# Nanobody design against a bacterial SCP2 domain-containing protein

Target, a bacterial SCP2 domain-containing protein: MTGDCATHLKNLTGGAAMASRIREMMEAMPGAFLPEKAGSNKALIQLALTGDEGGNWVIDVADGQCQVREELVANPDVTVTMDGNDFVALYNNQMNPVSAFMSGKIKVSGNVGMVMQLLNWFDR

Starting nanobody (VHH), numbered sequentially along the chain: QVQLQESGGGLVQPGGSLRLSCAASGTTSGLLAAGWYRQAPGKERELVASIFLGVYTDYAESVEGRFTISRDNVKNTLYLQMNSLKPEDTAMYYCRDFVTESWGQGTQVTVSS

This is the structural model for those sequences.
């Protein structure tokens, strides 16, 4: 019992719920932060989520702390751009990250090596 | 512009193992998204393993469970550990940086039957 009309209609009526879900995910991110792994490293990462329920989020790592803000910054170290629905799917393990990148769903610009370091600073 | 140099190919018996290396130079953060391709004589080049962000991996069905892709973040080097090699794994193996779309020169793997 899969793929019914209710599943398709959910995408049309779930806009507000999707925006709330993204906010919950972003606001929970500092709780997964591992200060001992980040040390004295600094990173200012712009997450630019596109689509109807998108938004601009900043992950600000400095002084052994991680802060997340809904903000568009002028000079981030890295910008990660993707659709908000895709971001939720990746977070929920409903999409393969390699496939998402290869199909152009994830775009990374700036200091890409910092992104690889950043992943070590969070409990996954 | 990243430059890629493969090594570690050679002649090996069926059931044997090889470890391929791909050294990236020309950027400090190369191989963010990268993979190994192979091309047997008369065949098109095919993707056999890929890695994103050093941790997310994907494999062709024909090599899953036998091949392991990995990346050394310090050395900017991509690896392919190939175990339980079969004659059909005989091919020229190439690494590719998906971000720069750069290719290496290739390293030959020959599995004799």
């Amino acid at each position: 019992m899969t793929g019914d009309c209710a599943t398709h209609l959910k995408n049309l009526t779930g806009g507000a719920a999707m925006a709330s879900r993204i906010r919950e995910m972003m606001e929970a991110m500092p709780g997964a932060f591992l200060p001992e792994k980040a040390g004295s490293n600094k990173a200012l990462i712009q997450l630019a989520l596109t689509g109807d329920e998108g938004g601009n989020w900043v992950i600000d790592v400095a002084d052994g702390q991680c802060q997340v803000r809904e903000e568009l910054v002028a000079n981030p170290d890295v910008t990660v751009t993707m659709d908000g629905n895709d971001f939720v799917a990746l977070y929920n393990n409903q999409m393969n990250p390699v496939s998402a990148f290869m199909s152009g769903k994830i775009k990374v610009s700036g200091n890409v090596g910092m992104v690889m370091q950043l992943l070590n600073w969070f409990d996954r | 512009q990243v430059q890629l140099q493969e090594s570690g190919g050679g002649l090996v018996q069926p059931g044997g193992s090889l470890r391929l290396s791909c050294a990236a130079s020309g950027t400090t953060s190369g191989l963010l998204a990268a993979g190994w391709y192979r091309q047997a004589p008369g065949k098109e080049r095919e993707l056999v393993a890929s890695i994103f962000l050093g941790v997310y991996t994907d494999y062709a069905e024909s090599v899953e469970g036998r091949f392991t892709i990995s990346r050394d973040n310090v050395k900017n080097t991509l690896y392919l550990q190939m175990n339980s090699l079969k004659p059909e794994d005989t091919a020229m193996y190439y690494c590719r940086d998906f971000v720069t779309e750069s290719w290496g020169q290739g390293t030959q793997v020959t599995v004799s039957s």

Nothing was measured, and all structures and effects on binding are a model's predictions.

## Contacts across the three CDRs

The first design combined G54W and F98Y, which greatly decreased the binder's predicted affinity relative to the starting sequence, the initial reference. Binder G54 in CDR2 had only grazed target M116, while binder F98 in CDR3 had rested against target M102. The variant could not be placed reliably on the target. A bulky ring replacing glycine or a hydroxyl beside methionine might each have been unfavorable, but their effects were not separated.

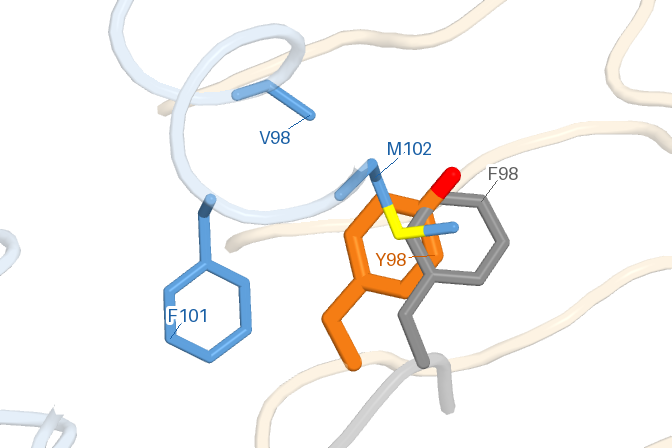
F98Y beside target V98, F101 and M102, with the old side chain in gray, the new one in orange and the target's residues in blue. In every panel, a dashed line is a polar contact in that particular model; only those that persist from model to model count as bonds in the text.

Following T57L, the binder was predicted to bind more weakly than the reference. The CDR2 threonine had made only glancing contact with target N96 and V98. The leucine design had no dependable binding geometry, so the contacts left the loss unexplained.

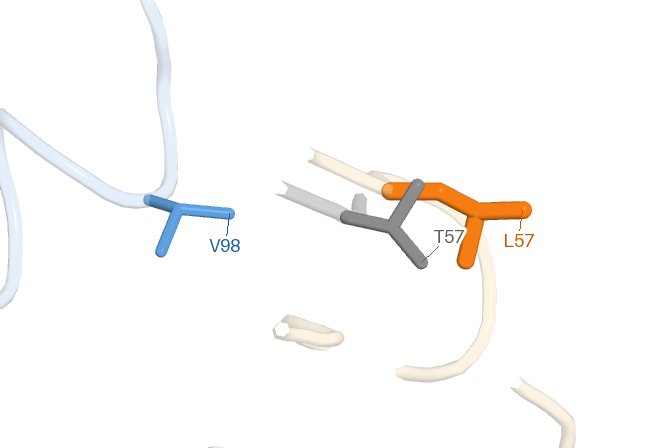
T57L near target V98.

Against the target, S29F with V55T made for a much worse predicted binder. Binder S29 in CDR1 had lain against target V112, and binder V55 in CDR2 had just reached target R124. The pair added bulk at one site and polarity at the other, and the model found no convincing arrangement of the complex. The starting sequence remained the reference.

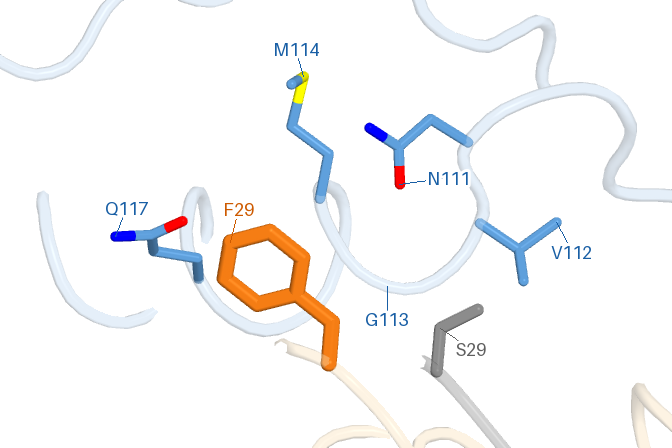
S29F beside target N111, V112, G113, M114 and Q117.

## The surface around target F101, V112 and M116

Within CDR1, the L32F and A33V replacements together increased the binder's predicted affinity. Binder L32 had touched target V108, V112 and M116; phenylalanine kept the last two and exchanged V108 for G113. Binder position 33 met target F101 both before and after.

Elsewhere, binder S50, L53 and V55 gained contacts with target V98, M116 and L119, respectively, while binder S29, D58 and R71 lost theirs with target V112, V98 and M116. The larger nonpolar side chains probably filled this hydrophobic surface better, although neither could be credited alone. Both were carried forward in the new reference.

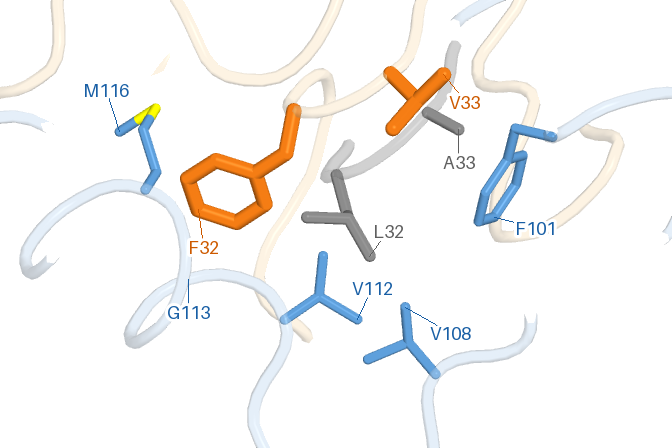
L32F and A33V against target F101, V108, V112, G113 and M116.

Following F52L, the binder was expected to bind far more weakly than this reference. The CDR2 phenylalanine had spanned target P97, V98, F101 and I106, and with leucine the binding mode became uncertain. Since leucine is also hydrophobic, the site seemed to need the size or flat shape of the ring.

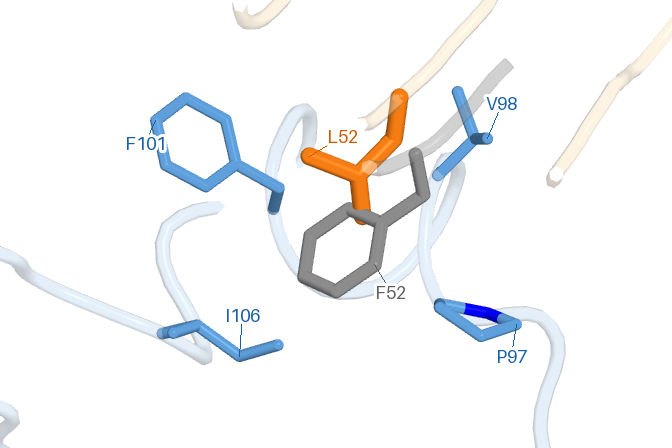
F52L among target P97, V98, F101 and I106.

Pairing V33A with L53G made for a far worse binder in the prediction. Binder V33 had contacted target F101, and binder L53 in CDR2 had covered target V115, M116 and L119. No reliable complex emerged. Both replacements removed nonpolar surface, and glycine may also have loosened the loop, so this was no clean test of the return to alanine.

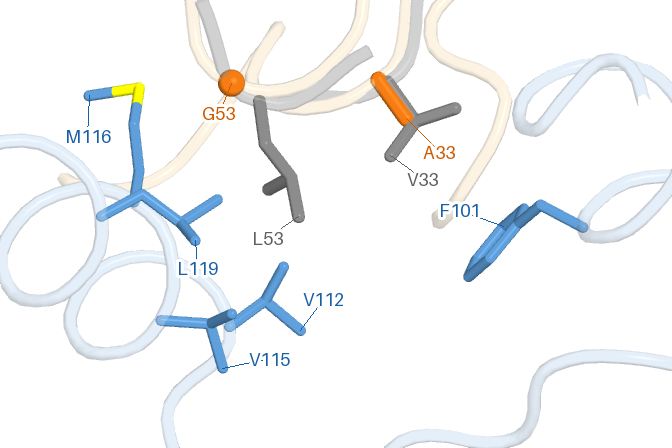
L53G and V33A, laid onto the earlier design's pose, with target F101, V112, V115, M116 and L119.

The G54N and F98D replacements sharply decreased the binder's computed affinity. In the reference, binder G54 lay at the fringe of target M116, and binder F98 touched target V98, F101 and M102. The variant's position on the target was unresolved. A carboxylate would be costly to bury among those nonpolar residues, though losing the glycine may also have mattered.

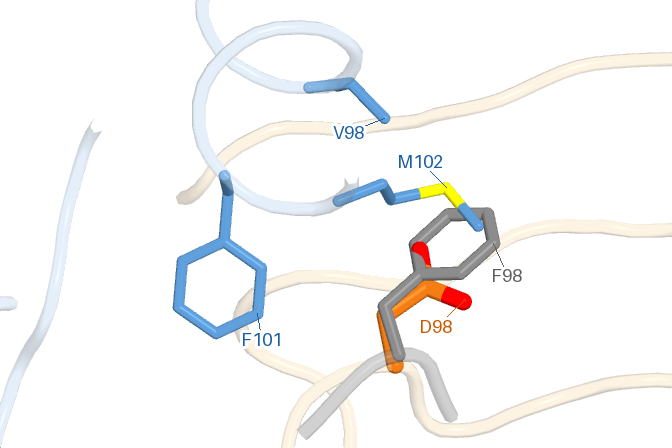
F98D facing target V98, F101 and M102.

Following V99L in CDR3, the binder was predicted to bind more weakly. Valine had touched target F101, and leucine reached target V112 as well. However, binder S50, L53 and V55 lost their respective contacts with target V98, M116 and L119. The longer side chain may have nudged CDR2 away, costing more than it added, and the reference kept valine.

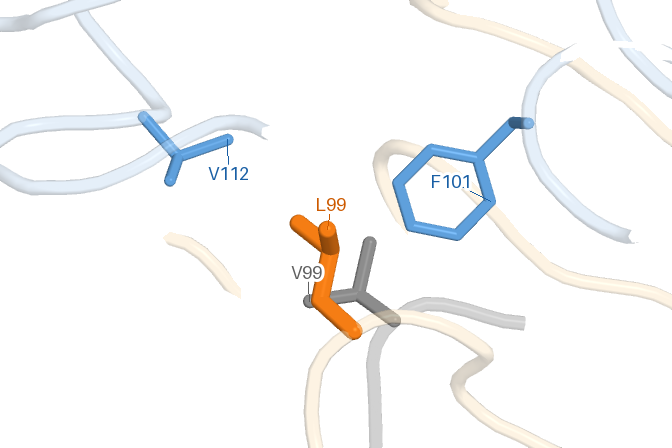
V99L beside target F101 and V112.

Against the target, L53F made for a much better predicted binder. Leucine had met target V115, M116 and L119, whereas phenylalanine met V112, V115 and M116. The broad ring probably fitted this nonpolar helical surface more closely, sharing target V112 and M116 with binder F32. This design, carrying L32F, A33V and L53F, became the reference.

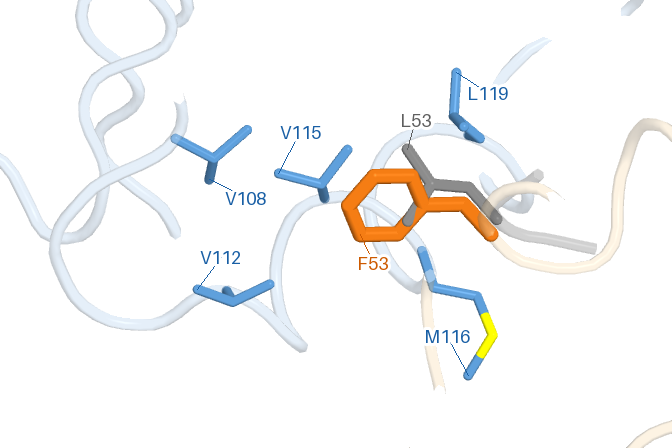
L53F with target V108, V112, V115, M116 and L119.

## The helix carrying target V98, F101 and M102

Combining F52N and V99L greatly decreased the binder's modelled affinity relative to the new reference. Binder F52 had still covered target P97, V98, F101 and I106, and binder V99 had touched target F101 and V112. The model could not settle on a complex. A small amide seemed a poor substitute for the ring, but V99L had already been unfavorable alone and may have shared in the loss.

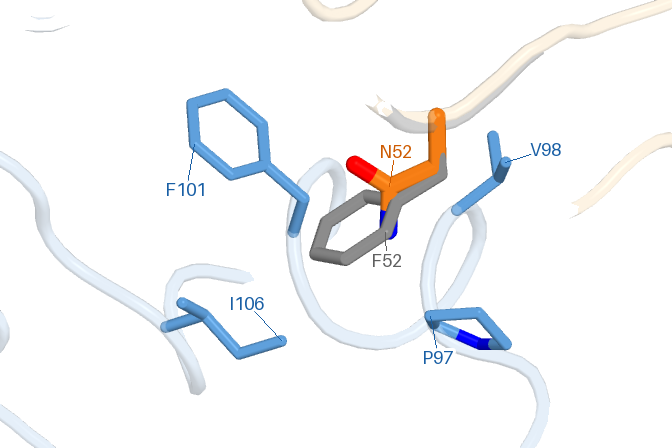
F52N, laid onto the earlier design's pose, with target P97, V98, F101 and I106.

Following V33L, the binder was expected to bind much more weakly. Both side chains contacted target F101, so the contacts did not account for the drop. One possibility was that compact valine fitted a space too tight for leucine, which reaches farther from the backbone.

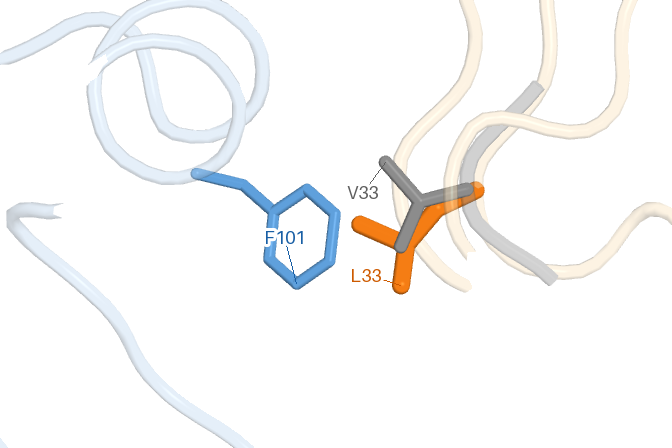
V33L against target F101.

S50F together with F98Y made for a far worse predicted binder. At binder position 50 in CDR2, phenylalanine kept serine's contact with target V98 and added M102. At binder position 98, tyrosine kept target M102 but lost F101.

Binder S29 gained a contact with target V112, but binder F52 lost target I106, binder V55 lost target R124, and binder Y56 lost a hydrogen bond to target N96. Crowding near target M102 may have shifted the interface, with either replacement potentially responsible.

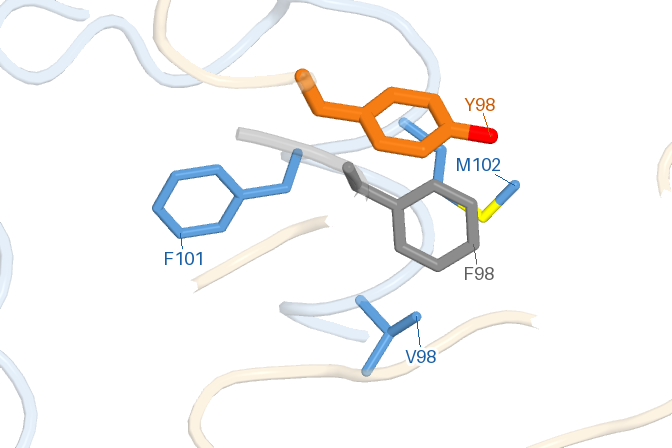
F98Y near target V98, F101 and M102.

Within the binder, S50V and F98I together caused a large decrease in predicted affinity. Binder S50 had touched target V98, and binder F98 had touched target F101 and M102. The variant had no trustworthy placement. Both new side chains were nonpolar, which suggested that hydrophobicity could not make up for altered shape at one or both sites.

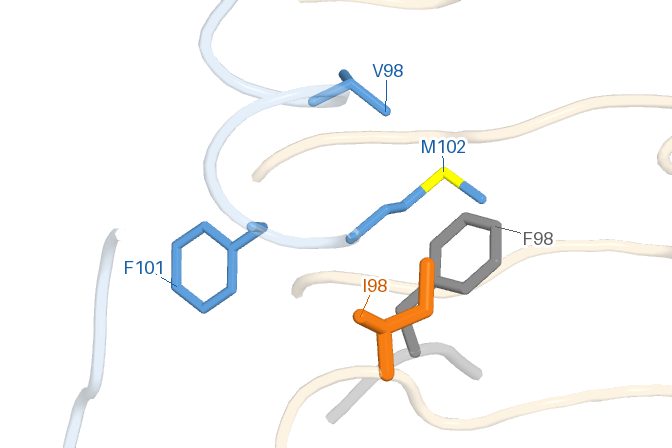
F98I near target V98, F101 and M102.

## CDR2 and the edges of the interface

Following V55Q, the binder was predicted to bind more weakly than the reference. Valine had rested against target L119 and R124. Glutamine kept the L119 contact and formed hydrogen bonds to target N120 and R124. These bonds may not have repaid the cost of stripping water from the amide and restraining a flexible side chain.

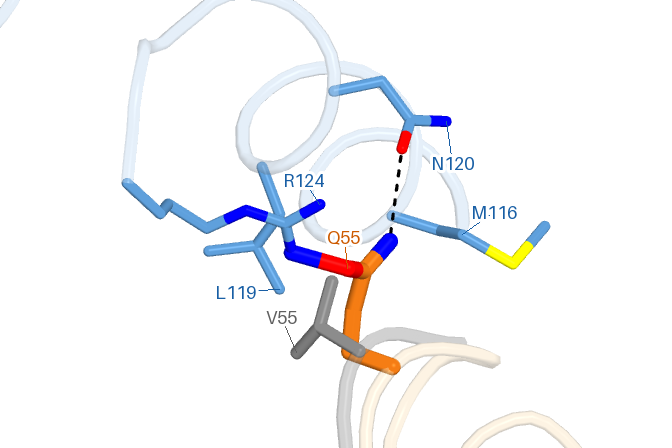
V55Q with target M116, L119, N120 and R124.

Against the target, F52E made for a much worse binder in the model. The ring's contacts with target P97, V98, F101 and I106 gave way to an undefined binding mode. Glutamate offered a charge to a nonpolar patch and, like leucine and asparagine, presumably could not cover it as phenylalanine had.

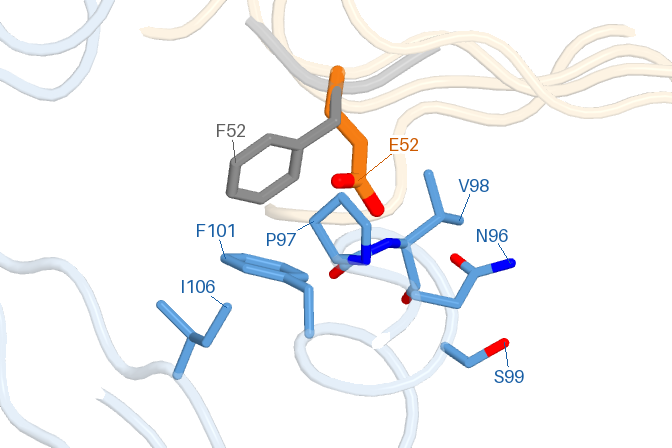
F52E, laid onto the earlier design's pose, with target N96, P97, V98, S99, F101 and I106.

The S29F and F52L replacements strongly decreased the binder's computed affinity. Binder S29 had no lasting contact in the reference, and phenylalanine there reached target G113. Binder L52 kept target P97, V98 and F101 but fell short of I106. Binder S50 also lost target V98, binder F53 lost target V112, and binder Y56 lost its hydrogen bond to target N96. The missing I106 contact offered a possible reason for the earlier result with F52L alone, although S29F may have contributed here.

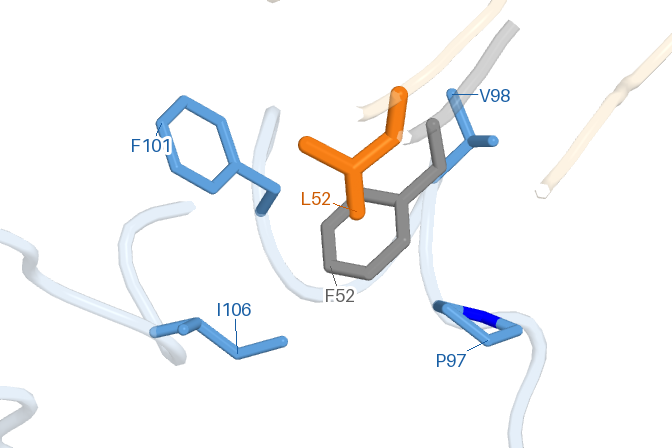
F52L against target P97, V98, F101 and I106.

Following S50D, the binder was expected to bind more weakly. Aspartate touched target V98 as serine had, and binder V33 gained a contact with that residue too. However, binder Y56 lost both its hydrogen bond and its packing with target N96. The larger, charged side chain may have disturbed this edge of the interface.

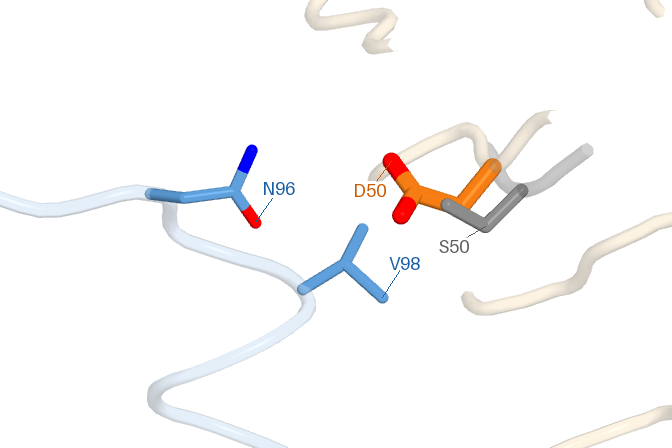
S50D near target N96 and V98.

Against the target, V55I made for an essentially unchanged predicted binder. Isoleucine met target L119 and R124 just as valine had, suggesting that the site tolerated an extra carbon on a branched, nonpolar side chain. With no clear gain, the reference kept valine.

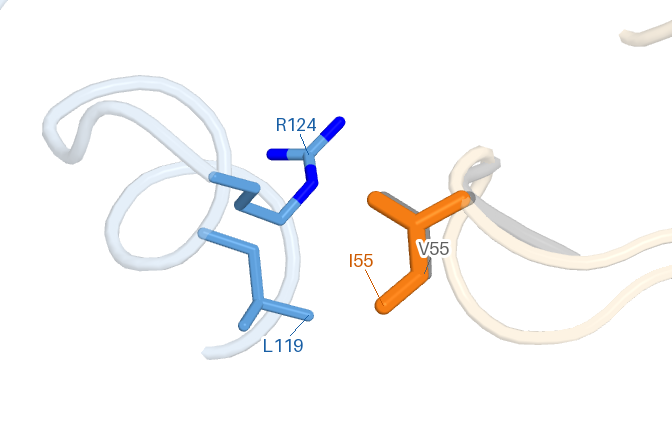
V55I beside target L119 and R124.

Within the binder, S50M decreased predicted affinity. Methionine, like serine, contacted target V98, so the contacts alone gave no explanation. All the side chains tried here were larger than serine and appeared in weaker predicted binders, which hinted at limited room.

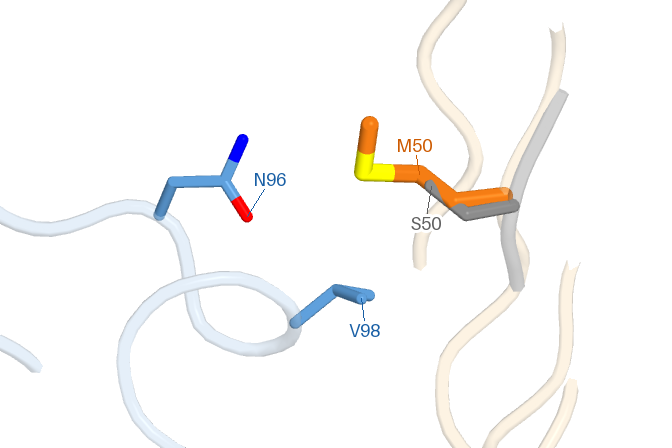
S50M near target N96 and V98.

## The interface as a whole

The best design carried L32F, A33V and L53F. It was predicted to bind far better than the starting nanobody, with a confidently modelled interface.

Its sequence: QVQLQESGGGLVQPGGSLRLSCAASGTTSGLFVAGWYRQAPGKERELVASIFFGVYTDYAESVEGRFTISRDNVKNTLYLQMNSLKPEDTAMYYCRDFVTESWGQGTQVTVSS

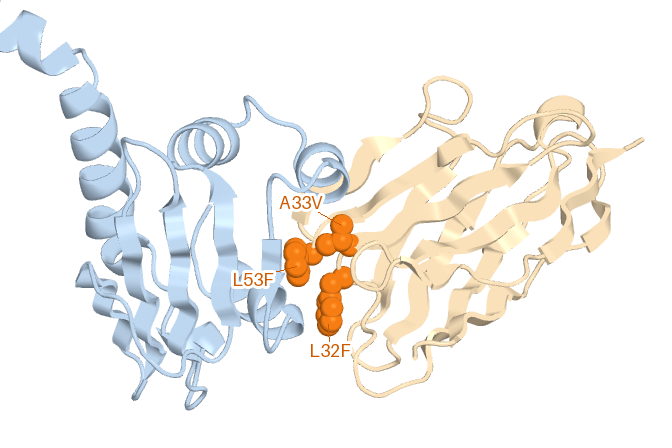
The whole final complex, with the target in pale blue, the binder in pale orange and the side chains that differ from the start as orange spheres.

The predictions favored aromatic rings over the target's largely nonpolar, helical surface. Binder F52 covered target P97, V98, F101 and I106, and binder F53 covered target V112, V115 and M116; single replacements supported phenylalanine at both positions. Binder F32 against target V112, G113 and M116, and binder F98 against target F101 and M102, were also favored, though they were only tested in paired changes.

Between the rings, the model preferred compact side chains: binder V33 and V99 against target F101, and binder S50 against target V98. At the edge, either valine or isoleucine suited binder position 55, beside target L119 and R124. Binder Y56 and D58 supplied hydrogen bonds to target N96, and framework N73 of the binder touched target M116, though none was varied.

The predictions argued against giving up the ring at binder position 52, placing leucine at 33, 57 or 99, enlarging 50, or making 55 polar. Replacements at binder positions 29, 54 and 98 appeared only in unfavorable pairs, leaving their individual costs uncertain. Overall, the model favored close nonpolar fit, and an added contact or hydrogen bond did not by itself improve predicted binding.